How does a protein grip a surface where greasy side chains lie among charged and polar ones? This site on bacterial thioredoxin, built from helices, strands and loops, poses that problem: covering nonpolar atoms is favorable, but polar groups stripped of water need new partners. The binder is a nanobody, with binding loops CDR1, CDR2 and CDR3. None of these designs has been made or tested; structures and outcomes alike are computed.

Target sequence: MSSIVELTKDSFQEAITPDNTLIVDFWAPWCGPCRGFAPVFEQAAEQNPDVTFAKVNTDVEQELAGALGIRSIPTLMVFREQVLLFSQPGALSAGQLDELLEKIKAVDMAKVHQEIAAAQDGSEK

Starting binder: EVQLVESGGGLVQPGRSLTLSCAASGFDFSVYRMGWYRQAPGKQRELVAAIQFASEEYADSVKGRFTISRDNAKNSIYLQMNSLRPEDTALYYCARDIYTLYKEVSVWGQGTQVTVSS

A model of the two together, with the target as the first chain:
């Protein structure tokens, strides 16, 4: 509850750091499914203090949402070590969100960063 | 080591169907966005279909004809291609897509050829 960060176009990029996991709920006050998801998101934030939970109000942050390609709400994005590992429209159940976070934490990020670096090297000859 | 191996391509007549398979190894793909892309000679590679968790996405040119699916137990994705047309002729690639704020990085398979002609 109190640990969920409100993000804006000015703060969004800074919230994505090389050493964090950030999960972002894109929502709006008029969105019924968003309101139903909110308690699920809040409970996950309490249970996962090692993950940064954030929200973006798309009514206020229309430019940011547009730049990120948000076409429907709710939408959930997960960044780990500046890599976007997950982006899906729709609310998740508590069980689905728990599973998602477990899978995100289990990703071998050293391998992921190695793959990103190799793709850059391969394209520069 | 991450590997993607496509299979199921071939020569088929227009109007027929074909199922492509992509077996993934070296990672648990269930959290990642997985996709089918295609490249016809002299054309840029284009997205055909993608799946992540329960969400599916299709190119306009294949909607209603192609279906992407996933079997997490077999670590595989599939592309069911119905009502094939000559313009569907291409090399089809399976991909795992990763994004940062600044770029998209994909791991690609070797590709499987689909040829639709009389």

Numbering runs sequentially along each chain, without an antibody scheme. All replacements are in the binder.

## Y32F

In CDR1, Y32 only grazes target L85, V107 and V112. How does Y32F alter the interaction with the target?

The predicted interaction is enhanced, and this mutant becomes the best design so far. F32 rests against target L85. Dropping the hydroxyl probably suits these nonpolar surroundings.

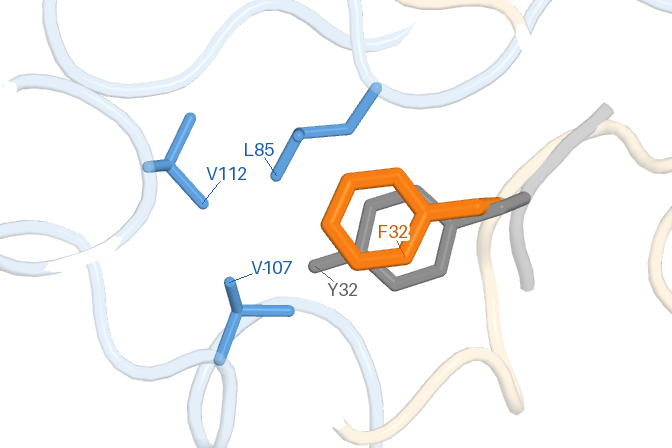
Y32F beside target L85, V107 and V112, with the old side chain gray, the new one orange and target residues blue. These views use one predicted model apiece and draw its polar contacts as dashes; only those that persist from model to model count as bonds in the text.

## F53K and Y102E

F53 in CDR2 lies against target F86, Q96, E99 and L100, while Y102 in CDR3 hydrogen-bonds to target Q13. Suppose someone claims that F53K with Y102E beats the best design so far. Do you agree?

Disagree; predicted binding is worse, and neither replacement stays. The mutant cannot be placed reliably on the target. Putting a charge against phenylalanine and leucine may be costly, but either replacement could be responsible.

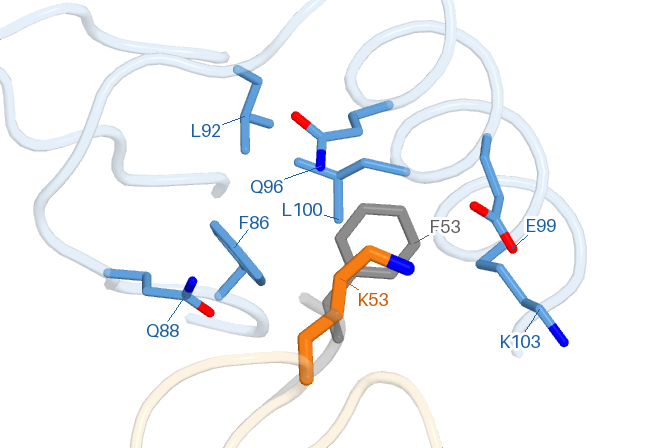
F53K with target residues including F86, Q96, E99 and L100.

## F32M and S55A

Binder F32 touches target L85, and S55 in CDR2 touches target Q88. Would F32M with S55A hurt how the binder sticks?

No, the prediction shows no real effect, and F32 and S55 remain. M32 and A55 keep the same partners, suggesting that another sizable nonpolar side chain can serve at position 32.

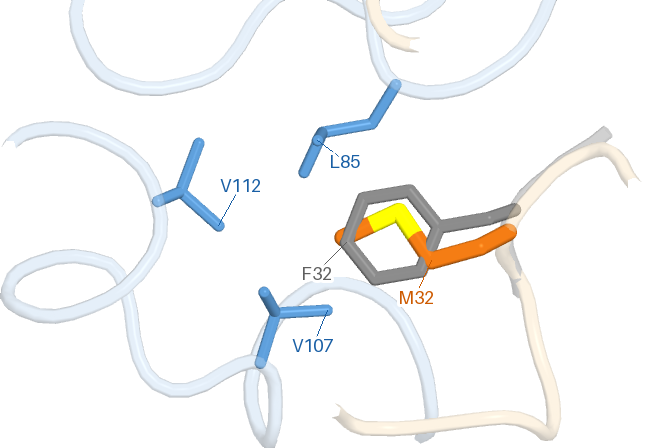
F32M beside target L85, V107 and V112.

## K103R

The binder's K103, in CDR3, brushes target I116. Would the K103R mutant be a stronger or a weaker candidate?

Neither; it is predicted to be equivalent and is set aside. R103 reaches target Q120. Binder S55 gains a hydrogen bond to target Q88 while binder Q52 loses its bond to the target S87 backbone, so small changes may cancel.

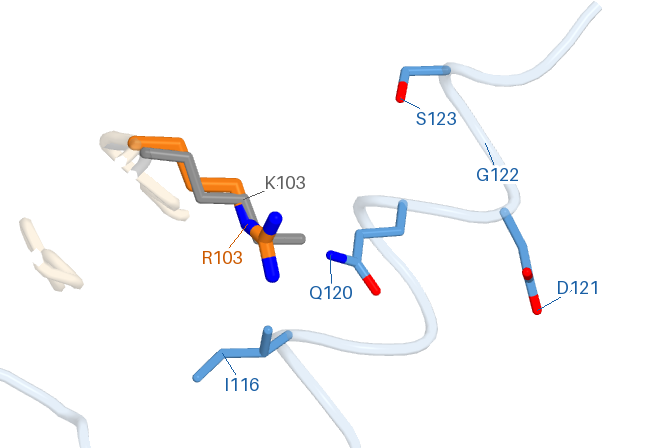
Binder K103R near target I116, Q120 and D121.

## V105D

V105 in CDR3 sits against target A119, on a helix. Which word fits the V105D mutant's binding: stronger or weaker?

Much weaker, by prediction, so valine stays. No dependable bound arrangement emerges. A carboxylate probably pays heavily for shedding water beside an alanine that offers no compensating charge.

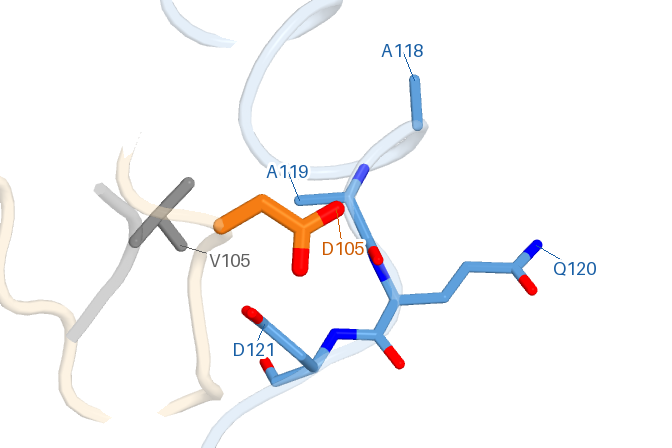
V105D laid onto the earlier design's pose, near target A118, A119, Q120 and D121.

## Q52G and V105I

Q52 in CDR2 hydrogen-bonds to the target backbone at L85 and S87, lies against target F86 and Q88, and also bonds to Q88. Binder V105 touches target A119. What do Q52G and V105I do to the interaction?

The computed interaction is diminished, and both are dropped. G52 scarcely reaches target Q88, although the binder's F53 backbone now bonds to it. Binder I105 and T100 meet target I116. Losing glutamine's hydrogen bonds plausibly outweighs these gains, though the replacements are not tested separately.

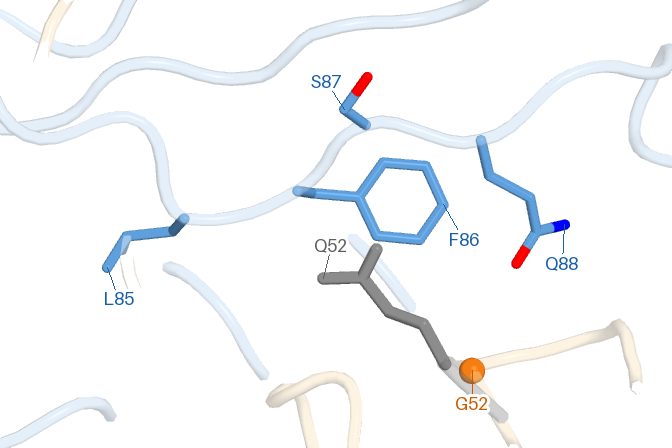
Q52G beside target L85, F86, S87 and Q88.

## Y99R and K103R

Y99 in CDR3 leans on target L84, and their backbones share a hydrogen bond. Binder K103 skims target I116. Would Y99R with K103R hurt binding?

No, the pair is predicted to help, and both carry forward. R99 preserves the L84 contacts, R103 meets target Q120, and binder F53 adds target L92. Since K103R alone makes little difference, Y99R seems to matter, by itself or in combination, although its unchanged contacts do not show why.

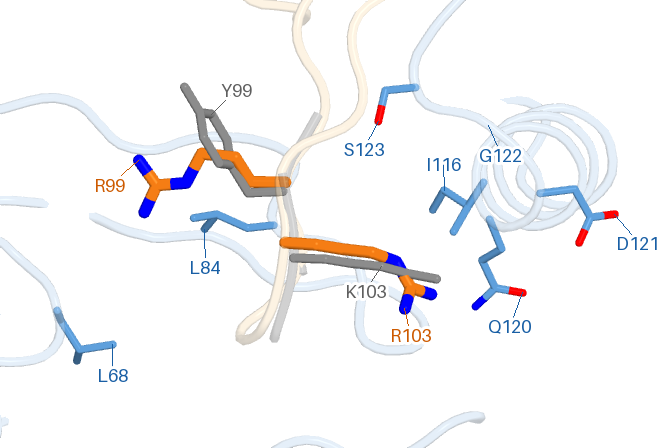
Binder Y99R and K103R with target residues including L68, L84, I116 and Q120.

## S30D and Y102S

S30 in CDR1 touches and hydrogen-bonds to the target's K103, and binder Y102 bonds to target Q13. Do S30D and Y102S make a stronger or a weaker candidate?

Stronger, the prediction suggests, and both are kept. D30 forms a salt bridge with target K103, while S102 has no lasting partner. Binder D28 gains a hydrogen bond to the target D108 backbone and binder I98 meets target E115, though F32 leaves target V112. The new charge pair is a likely, but not isolated, cause.

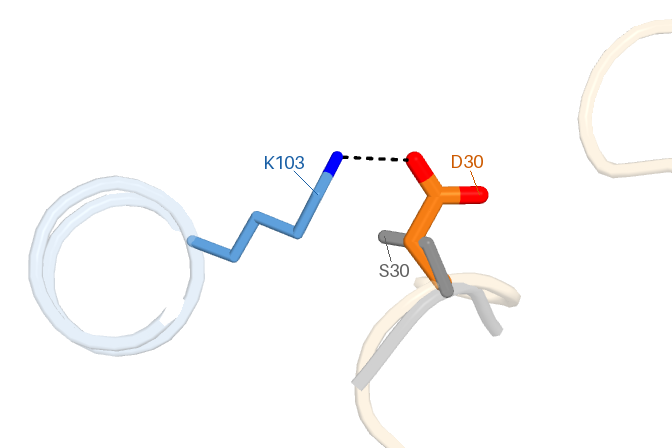
S30D beside target K103.

## T100V and R103S

In CDR3, T100 lightly touches target Q82, V83, L84 and I116, and R103 rests on target Q120. Is binding with T100V and R103S better described as stronger or weaker?

Far weaker, as modelled, and the mutant is discarded. V100 settles against target I116, but S103 makes no stable contact. Binder I98 loses target V112 and E115, and binder Q52 loses its bond to the target S87 backbone. Either replacement may disturb how CDR3 sits.

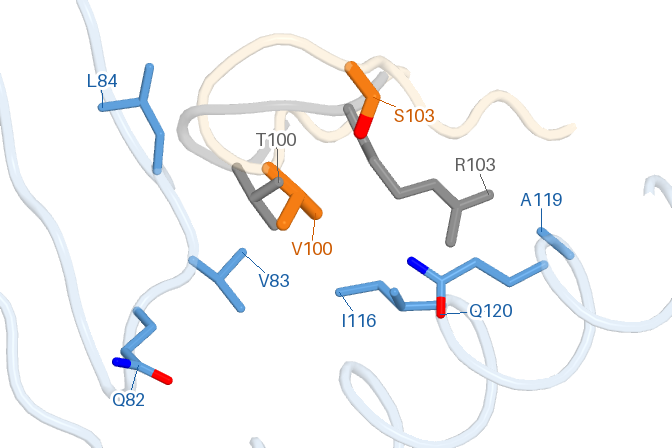
T100V and R103S with target residues including V83, L84, I116 and Q120.

## V105I and S106T

Binder V105 contacts target A119, while its CDR3 neighbor S106 has no consistent partner. How do V105I and S106T change the interaction?

It is predicted to be enhanced, and both join the best design so far. I105 spans target I116 and A119, T106 remains unengaged, and binder F32 regains target V112. Isoleucine's extra carbon probably covers more of the helix. If so, Q52G may mask that benefit in the earlier pairing, though T106 could also contribute here.

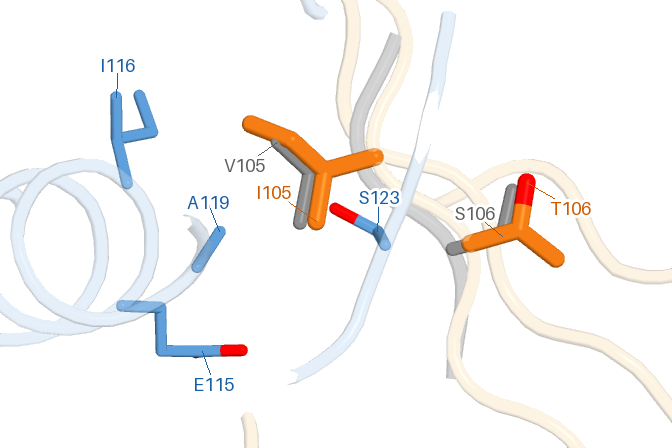
V105I and S106T near target E115, I116, A119 and S123.

## R103G and E104A

Binder R103 now hydrogen-bonds to the backbone of target I116, and binder E104 has no steady contact. The claim is that R103G with E104A makes a better binder. Agree or disagree?

Disagree; predicted binding is far worse, and neither is retained. Neither new residue holds the target, while binder I98 loses target E115 and binder L101 loses target F79. Removing arginine's reach and adding a flexible glycine may loosen CDR3, though the lost glutamate could matter too.

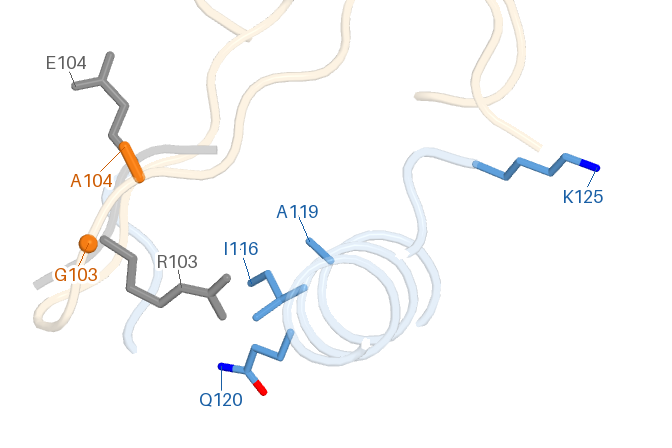
R103G and E104A near target I116, A119, Q120 and K125.

## D28E and R33Y

In CDR1, D28 touches target V107 and bonds to the target D108 backbone, while R33 just reaches target Q88. Would D28E with R33Y harm the binder's hold?

No, little effect is expected, and the best design so far stands. E28 keeps V107 without the backbone bond, and Y33 only grazes Q88. Binder F53 gains target L92, perhaps offsetting contacts lost by binder V31 and F32 with target V107 and V112, respectively.

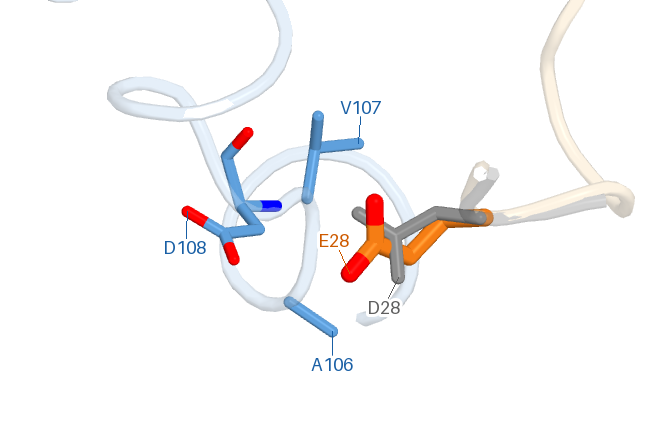
D28E beside target A106, V107 and D108.

## Q52L and L101Q

Binder Q52 hydrogen-bonds along the target strand at L85, S87 and Q88 and touches F86. L101 in CDR3 nestles against target I16 and F79. Would Q52L with L101Q give a stronger or a weaker candidate?

A much weaker one, by prediction, so both are rejected. L52 retains only target F86, and Q101 touches target Q13 and I16 but not F79. Binder F32 loses target V107 and V112, and binder F53 loses target Q96. Both replacements look mismatched: leucine's side chain cannot hydrogen-bond, and glutamine brings an amide to a greasy patch.

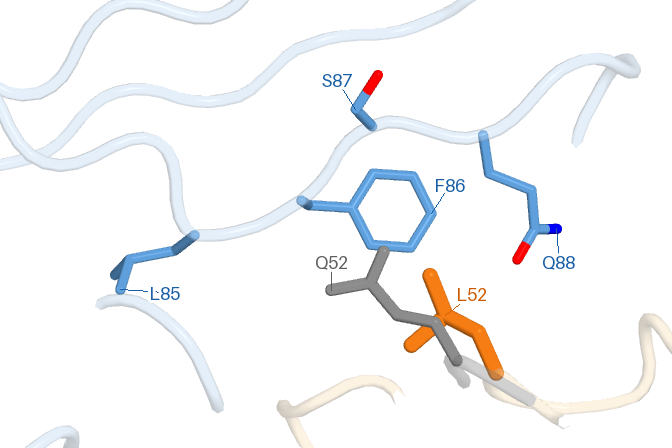
Q52L beside target L85, F86, S87 and Q88.

## F53N and T106L

Binder F53 spreads across target F86, Q96, E99, L100 and K103, whereas binder T106 has no regular contact. Stronger or weaker: which describes binding with F53N and T106L?

Weaker, as computed, and neither carries forward. N53 keeps only target F86, and L106 finds no partner. Binder Q52 also loses its contact with target F86 and its bond to target Q88. Both mutants that put a polar residue at position 53 fare worse, suggesting that the ring matters, though each includes another replacement.

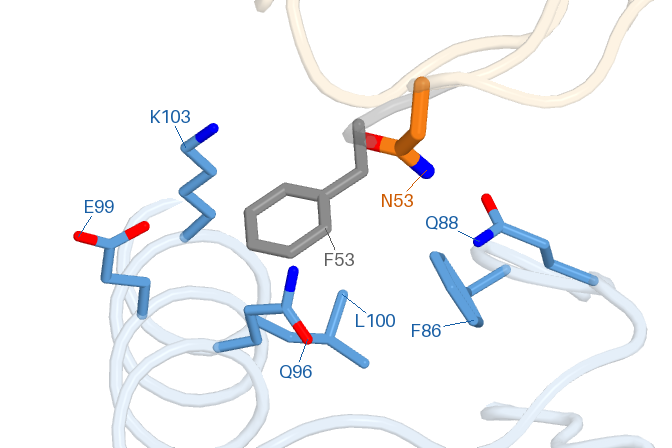
F53N with target residues including F86, Q96, L100 and K103.

## R33Y

Binder R33 makes only glancing contact with target Q88. How does R33Y alone alter the interaction?

It leaves the predicted interaction essentially unaltered and is not adopted here. Y33 is just as marginal, which may explain the indifference. Binder T100 gains target V83, while binder V31 and F32 lose target V107 and V112, respectively.

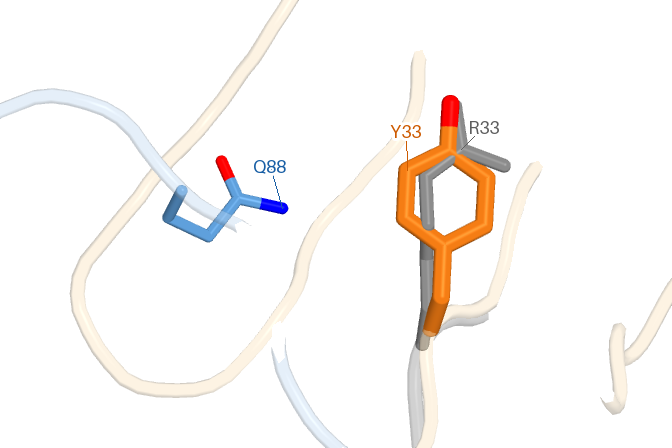
R33Y beside target Q88.

## F29V, R33Y and A54I

In CDR1, F29 has no persistent target contact and R33 brushes target Q88. A54 in CDR2 hardly reaches target Q96. Would you agree that F29V, R33Y and A54I together improve on the best design so far?

Agree; predicted binding is better, and all three are kept. I54 lies against target L92 and Q96, while V29 and Y33 add no contacts. Binder D28 and V31 lose target V107, and D28 loses its bond to target D108. With R33Y neutral alone, isoleucine's larger nonpolar surface is the likeliest explanation, though F29V could act indirectly.

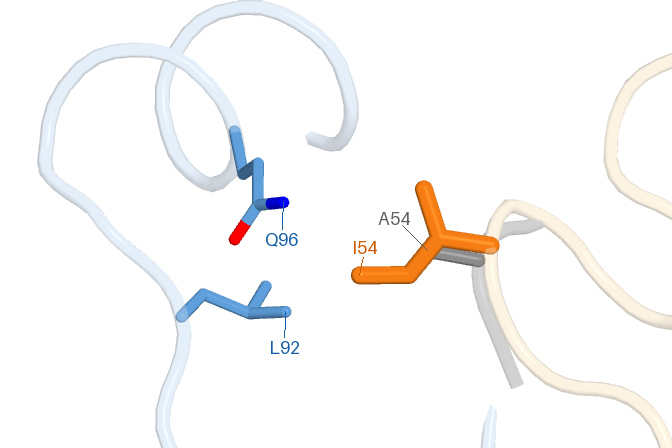
A54I beside target L92 and Q96.

## I54T and I98T

Binder I54 covers target L92 and Q96, and I98 in CDR3 skirts target V83, V112, E115 and I116. Would I54T with I98T hurt how the binder sticks?

Yes, the pair is predicted to hurt greatly, so both isoleucines stay. T54 trades its packing for hydrogen bonds to target Q88, which binder Q52 no longer engages. T98 merely grazes target L84. The new bonds probably just displace existing ones, while both positions give up nonpolar surface.

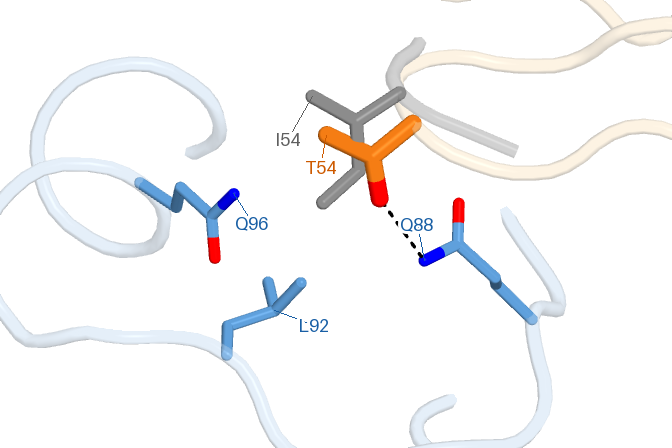
I54T near target Q88, L92 and Q96.

## What this target wants

The best design overall is the F29V, R33Y and A54I mutant, which also inherits S30D, Y32F, Y99R, Y102S, K103R, V105I and S106T. It is predicted to bind far better than the starting design, with a confidently modelled interface.

Final binder: EVQLVESGGGLVQPGRSLTLSCAASGFDVDVFYMGWYRQAPGKQRELVAAIQFISEEYADSVKGRFTISRDNAKNSIYLQMNSLRPEDTALYYCARDIRTLSREITVWGQGTQVTVSS

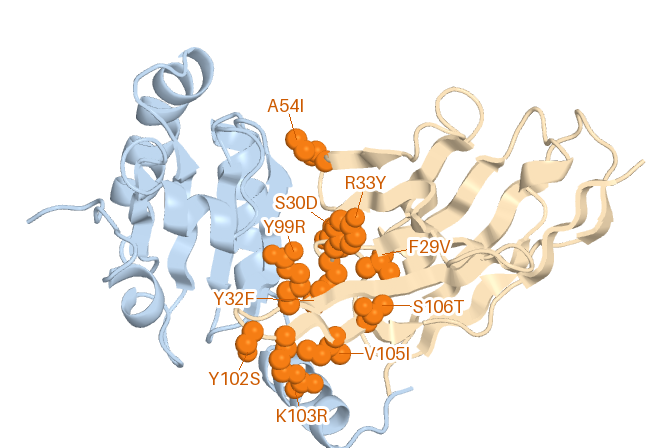
The final complex, with the target pale blue, the binder pale orange and side chains that differ from the start as orange spheres.

The predictions favor nonpolar binder side chains on the target's greasy patches: F32 by V107 and V112, F53 across F86 and L100, I54 by L92, L101 against I16 and F79, and I105 along I116 and A119.

They also favor polar groups with specific partners. Binder Q52 hydrogen-bonds to the target strand, while binder D30 and R96 form salt bridges with target K103 and E115, respectively. The binder's R99 backbone pairs with target L84, and its long R103 reaches target Q120. Binder position 33 accepts either arginine or tyrosine.

The predictions argue most directly against aspartate at binder position 105. With less certainty, because the replacements come in pairs, they also favor avoiding polar side chains at binder positions 53, 54, 98 and 101, very short ones at 103, and any at 52 that cannot hydrogen-bond to the strand.